Interviewer: The starting design is a nanobody against a post-transcriptional regulator from Paenibacillaceae, possibly a single domain of that protein.

The target sequence is: MDSTIEEMDGQELEEAIELLCCSKAEELRLVGYEHVTSKDVWNCISHKYEKHGVPQLHQLVNDILSLKATSFMNYMTLSAYRGSSF

The starting nanobody is: QVQLVETGGGLVQPGGSLRLSCTASGFYFLLFAMNWVRQAPGKGLEWLSGIGGISGDIYYADSVKGRFTISRDNAKNTLYLQMNSLQPDDTAVYFCARGGGPGLIREFDYWGQGTQVTVSS

How does it sit on the target?

Designer: It has no clearly defined placement, so there are no starting contacts to trust. All the structures and binding outcomes we discuss are computed, and none is measured. Residues are numbered sequentially along each chain, without an antibody numbering scheme.

Interviewer: What does L31F do, in the binder's CDR1 loop?

Designer: Predicted affinity falls. The mutation trades a branched aliphatic side chain for a larger, flat ring. Neither version settles convincingly on the target, so contacts cannot explain the difference. We keep the starting design.

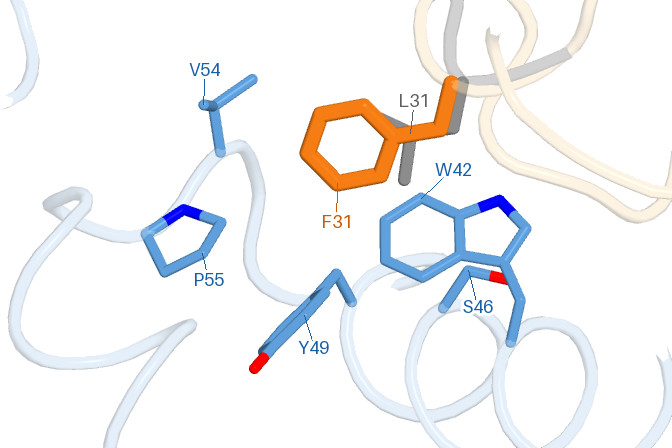
Binder mutation L31F near target W42, S46, Y49 and V54, with the old side chain gray, the new one orange and target residues blue. Dashes in these pictures mark polar contacts in a single prediction; some don't hold up in repeat predictions, and the text doesn't count them.

Interviewer: And P102A, in CDR3?

Designer: Predicted affinity falls here too. Proline restricts the backbone, and alanine may leave the loop floppier, though that is only an inference when both placements are uncertain. P102 stays.

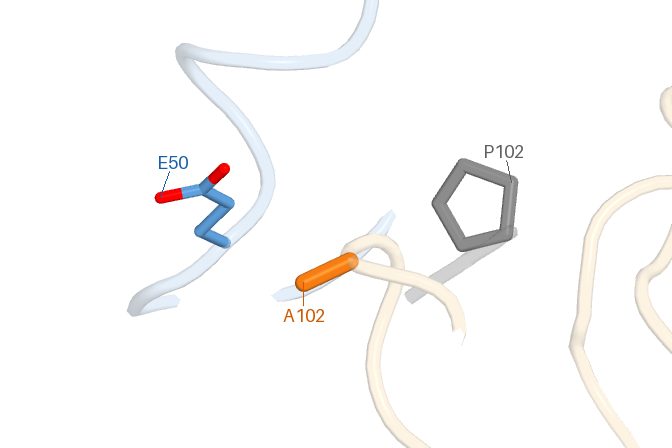
P102A near target E50, with the old binder laid onto the new pose.

Interviewer: What about L104W, in the same loop?

Designer: Predicted affinity is about the same. Where the leucine has no dependable contacts, the tryptophan hydrogen-bonds to target E18 and lies against E18, C21, S38, K39 and W42. A well-defined set of contacts does not guarantee stronger predicted binding, and the mutation is not carried forward.

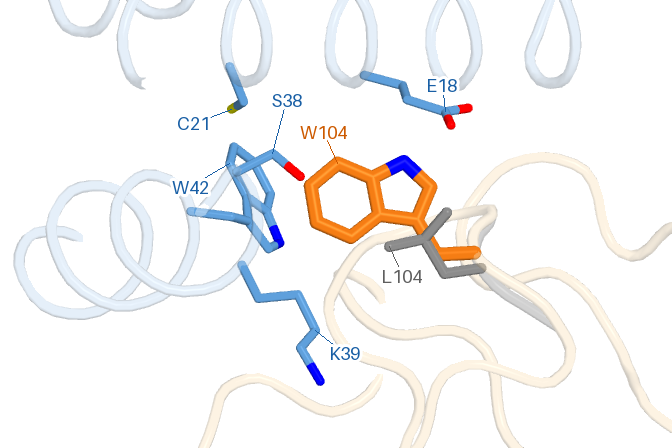
L104W with target E18, C21, S38, K39 and W42.

Interviewer: How does S55Q fare, in CDR2?

Designer: Compared with the start, predicted affinity falls. Glutamine is polar like serine, but longer and more flexible. Neither design has a reliable pose, so the cause is unclear, and serine remains.

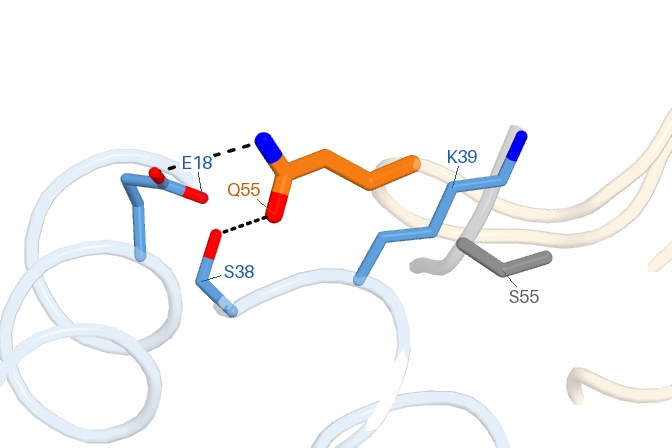
S55Q near target E18, S38 and K39, with the old binder laid onto the new pose.

Interviewer: Suppose F32P in CDR1 comes together with R98Y in CDR3?

Designer: With that pair, predicted affinity falls. One mutation replaces an aromatic ring with a backbone-constraining proline, and the other removes a positive charge. The binder's position is unresolved before and after, and I cannot assign the loss to either one. The start is still the best design so far.

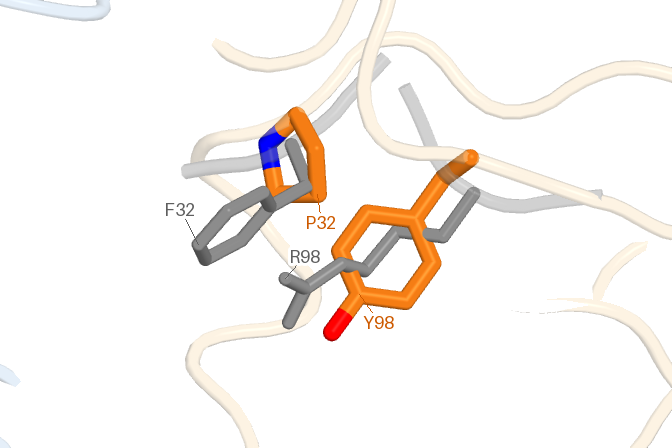
F32P and R98Y, with the old binder laid onto the new pose and no target residue close enough to draw.

Interviewer: What happens with D57T, in CDR2?

Designer: Predicted affinity rises, making this the best design so far. The binder now takes a definite pose, with T57 just grazing target Q11. So light a touch seems unlikely to explain the gain. That target helix carries the acidic E14 and E18, so removing a nearby negative charge may relieve repulsion. T57 is carried forward.

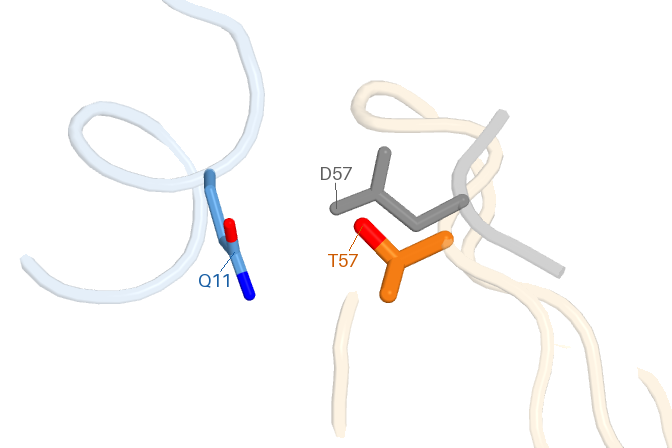
D57T beside target Q11.

Interviewer: On that background, what do S55A in CDR2 and L104N in CDR3 do?

Designer: Predicted affinity falls. Binder S55 rests against target G10 and Q11 and makes both backbone and side-chain hydrogen bonds to E14. Alanine touches G10 and E14 and keeps the backbone bond, but has no hydroxyl to offer. Binder L104 packs against target E18 and makes a backbone hydrogen bond to it, whereas asparagine hydrogen-bonds without the packing.

Nearby, binder G53 and I54 lose backbone bonds to E14, and I54 leaves target L13. Binder G56 gains a backbone bond to E14, and binder Y28 reaches target E50. A disturbed grip around E14 may contribute, but the mutations are not separated, and neither is kept.

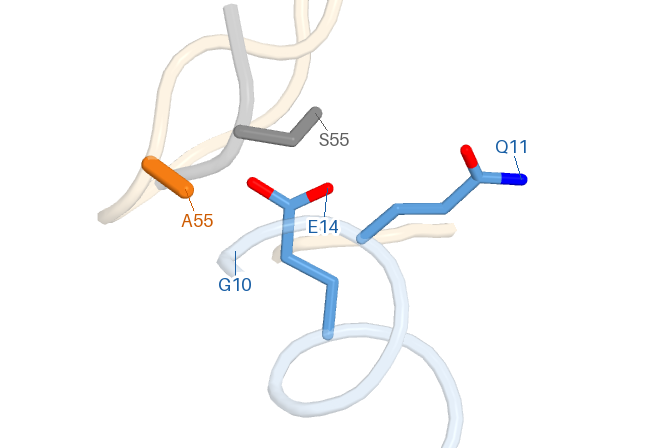
S55A with target G10, Q11 and E14.

Interviewer: What about G100D, in CDR3?

Designer: Predicted affinity falls sharply. The glycine lightly brushes target K39 and W42, and with aspartate the binder loses its defined pose. An acid near a lysine might look attractive, but this spot probably needs glycine's small size or backbone freedom.

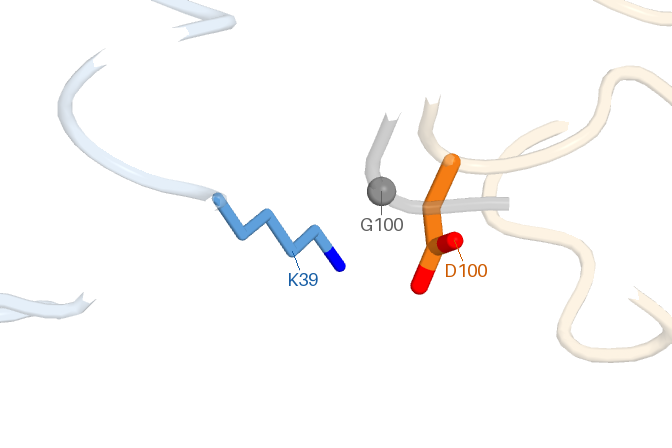
G100D near target K39.

Interviewer: And G101W, one residue along?

Designer: Again, predicted affinity falls a long way. Binder G101 makes only faint contact with target W42, and the tryptophan design has no reliable placement. The large ring may not fit there, or it may distort the loop. Both glycines stay.

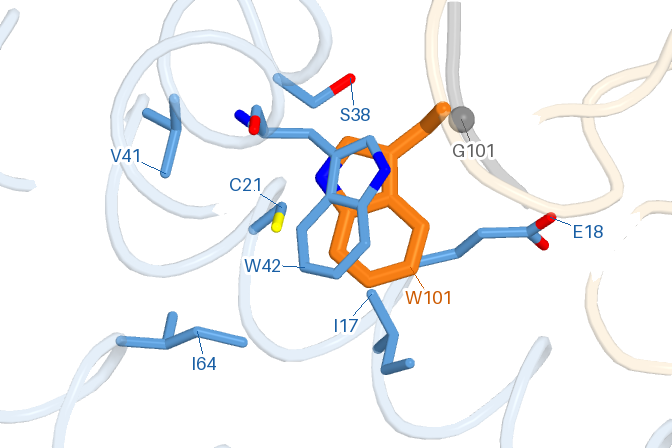
G101W laid onto the earlier design's pose, among target residues including I17, E18, C21 and W42.

Interviewer: How does the design respond to G26S in CDR1 with G103A in CDR3?

Designer: Its predicted affinity falls. Binder G26 skims target E50, while G103 makes a backbone hydrogen bond to target E18. After the mutations, the pose is uncertain. Even a small side chain can disfavor a backbone shape open to glycine, though either position could be responsible. The pair is dropped.

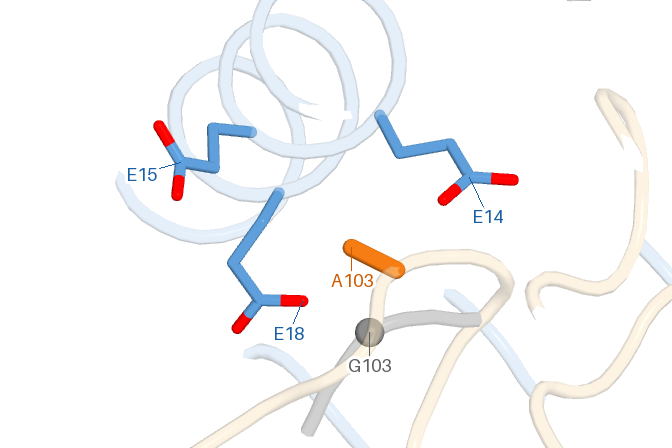
G103A with target E14, E15 and E18.

Interviewer: What about S55K in CDR2 with D109F in CDR3?

Designer: Predicted affinity falls steeply. Both original residues make hydrogen bonds, S55 to target E14 and D109 to target N43, and the mutant has no clear docking position. Lysine would complement the acidic helix in charge, but may be too long for serine's place, and a phenylalanine ring cannot replace aspartate's hydrogen bond. Either could matter, and neither is kept.

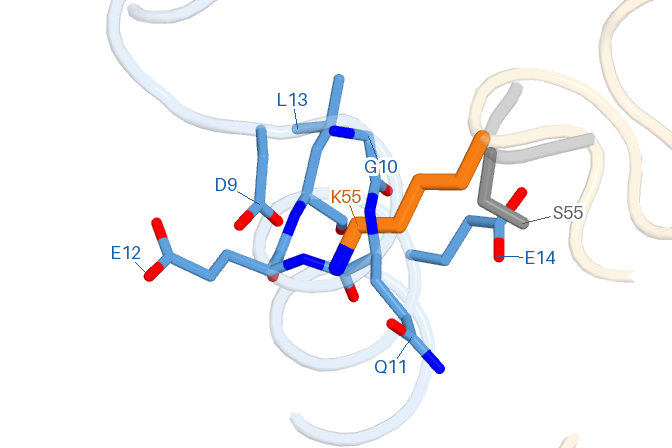
S55K laid onto the earlier design's pose, beside target residues D9 through E14.

Interviewer: And F108Y with D109H, both in CDR3?

Designer: For this design, predicted affinity falls. Binder F108 grazes target K39, while tyrosine finds no consistent partner. Histidine at 109 leans on K39 in place of aspartate's hydrogen bond to target N43, and binder Y110 picks up target S85. The new packing may not repay the lost bond, although the two mutations cannot be judged separately. The D57T design remains the best so far.

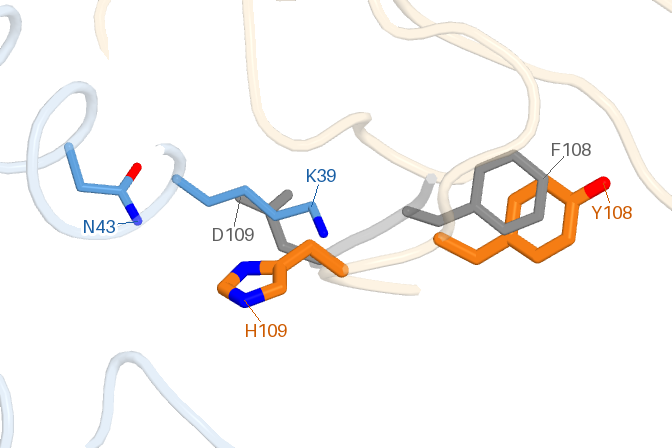
D109H and F108Y with target K39 and N43.

Interviewer: What does G103Q do by itself?

Designer: It brings a large fall in predicted affinity. Glycine's backbone bond to target E18 gives way to an unresolved pose. Together with the design containing G103A, this suggests that this part of CDR3 has little tolerance for a side chain. G103 stays.

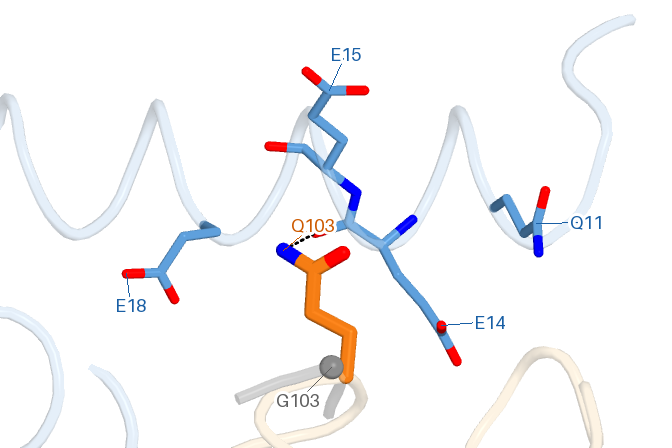
G103Q with target Q11, E14, E15 and E18.

Interviewer: How about Y28S in CDR1 with E107D in CDR3?

Designer: Predicted affinity rises substantially. Binder Y28 lies against target Y49, G53 and V54, whereas serine only brushes S46, Y49 and E50. At binder position 107, glutamate simply rests against target K39, but the shorter aspartate forms a salt bridge with it. Binder T57 and Y59 also gain hydrogen bonds to target Q11.

Better placement of the same negative charge is a plausible explanation, but removing the bulky tyrosine may also let the binder settle differently. Both mutations go into the best design so far.

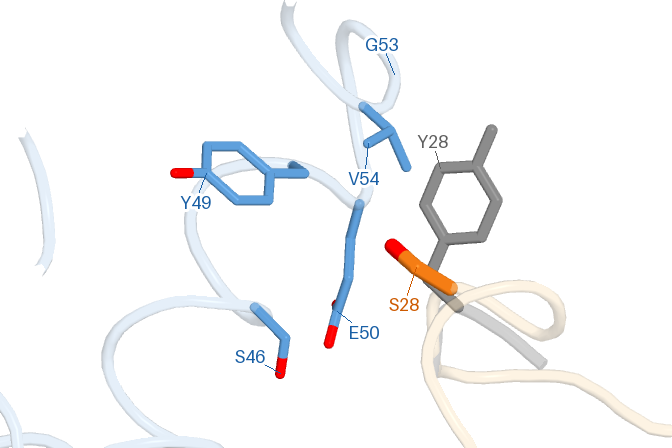
Y28S with target S46, Y49, E50, G53 and V54.

Interviewer: From there, what does G100S do in CDR3?

Designer: Predicted affinity falls. Serine presses against target K39, where glycine only skims K39 and W42, but binder L104 loses its own contact with K39. Since both aspartate and serine do worse here, I infer a need for space or for glycine's backbone shape. We keep G100.

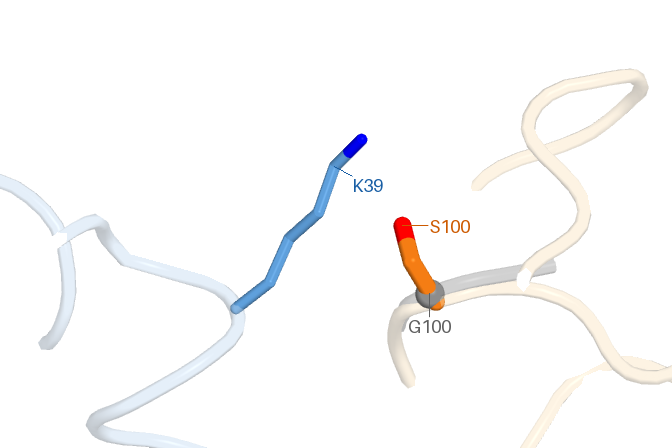
G100S beside target K39.

Interviewer: What about S28I in CDR1 with Y59Q in CDR2?

Designer: Predicted affinity rises, and this becomes the best design so far. In place of serine's glancing contacts, isoleucine nestles against target Y49, E50 and V54. Binder Y59's hydrogen bond to target Q11 disappears, with glutamine making no lasting contact, and T57 loses both its bond and its packing with Q11. Hydrophobic contact at 28 may outweigh those losses, although neither mutation is seen alone.

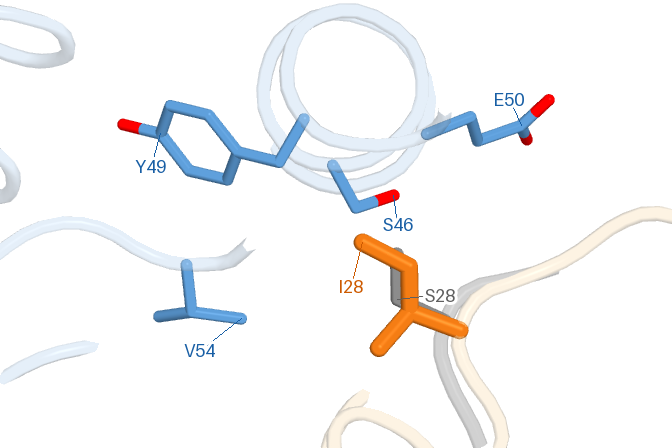
S28I with target S46, Y49, E50 and V54.

Interviewer: And L31G in CDR1 with I54Y in CDR2?

Designer: Here predicted affinity falls. Glycine at 31 keeps the backbone hydrogen bond to target W42 but gives up leucine's packing against W42, S46 and V54. Tyrosine at binder position 54 preserves isoleucine's contacts with target G10, L13 and E14, including the backbone bond, and also reaches target I17 and V54.

Elsewhere, binder I28 trades target E50 for target G53, binder F32 loses target S46, and binder S55 loses target G10. Removing the leucine may cost more than the tyrosine adds, or the larger ring may itself displace its neighbors. Neither mutation is kept.

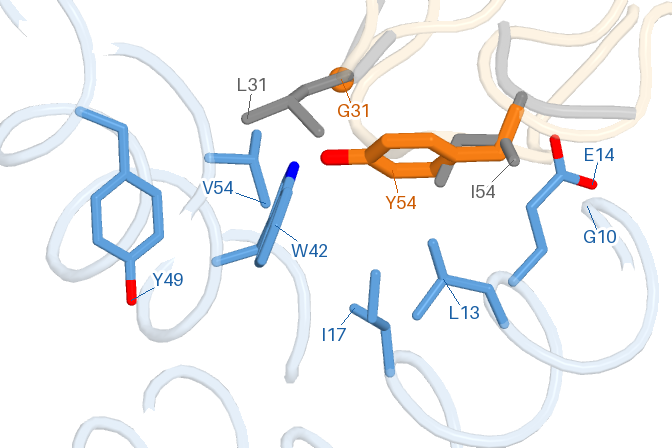
I54Y and L31G with target G10, L13, E14, I17, W42, Y49 and V54.

Interviewer: Which design is best overall?

Designer: The one carrying Y28I, D57T, Y59Q and E107D relative to the start. Its predicted affinity is far higher than the starting design's, and its interface is modelled with confidence.

Its sequence is: QVQLVETGGGLVQPGGSLRLSCTASGFIFLLFAMNWVRQAPGKGLEWLSGIGGISGTIQYADSVKGRFTISRDNAKNTLYLQMNSLQPDDTAVYFCARGGGPGLIRDFDYWGQGTQVTVSS

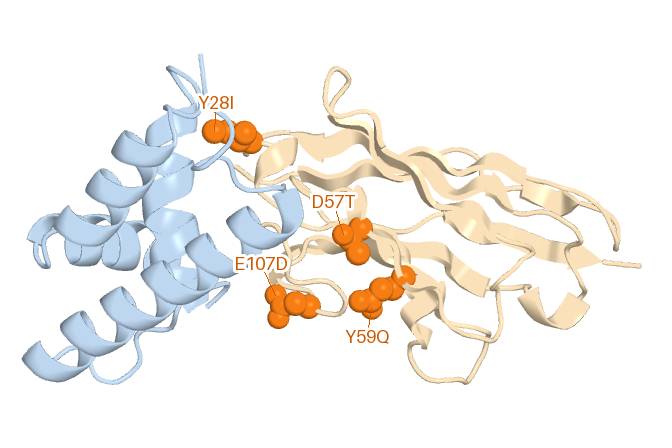
The whole final complex, with the target pale blue, the binder pale orange and side chains that differ from the start as orange spheres.

Interviewer: So what does this target want from a binder?

Designer: The predictions favor hydrophobic packing across two helical stretches, supported by closely placed polar groups. In CDR1, that means aliphatic I28 against target Y49, E50 and V54, with aliphatic L31 and aromatic F32 against target W42 and S46. In CDR2, hydrophobic I54 covers target G10, L13 and E14, while the small hydroxyl of S55 joins backbone hydrogen bonds in holding E14. In CDR3, P102 fits against target E14, I17 and W42, R98 hydrogen-bonds to target N43, and the short, acidic D107 pairs with target K39.

They also favor neutral threonine over aspartate at binder position 57, and glycine at 100, 101 and 103. Adding side chains at those glycines is the clearest thing to avoid. Replacing L31, S55, P102 or D109 also goes with lower predicted affinity, though the evidence for D109 comes only from paired mutations. Extra bulk is no sure help, since a larger residue can touch more of this target without improving predicted binding.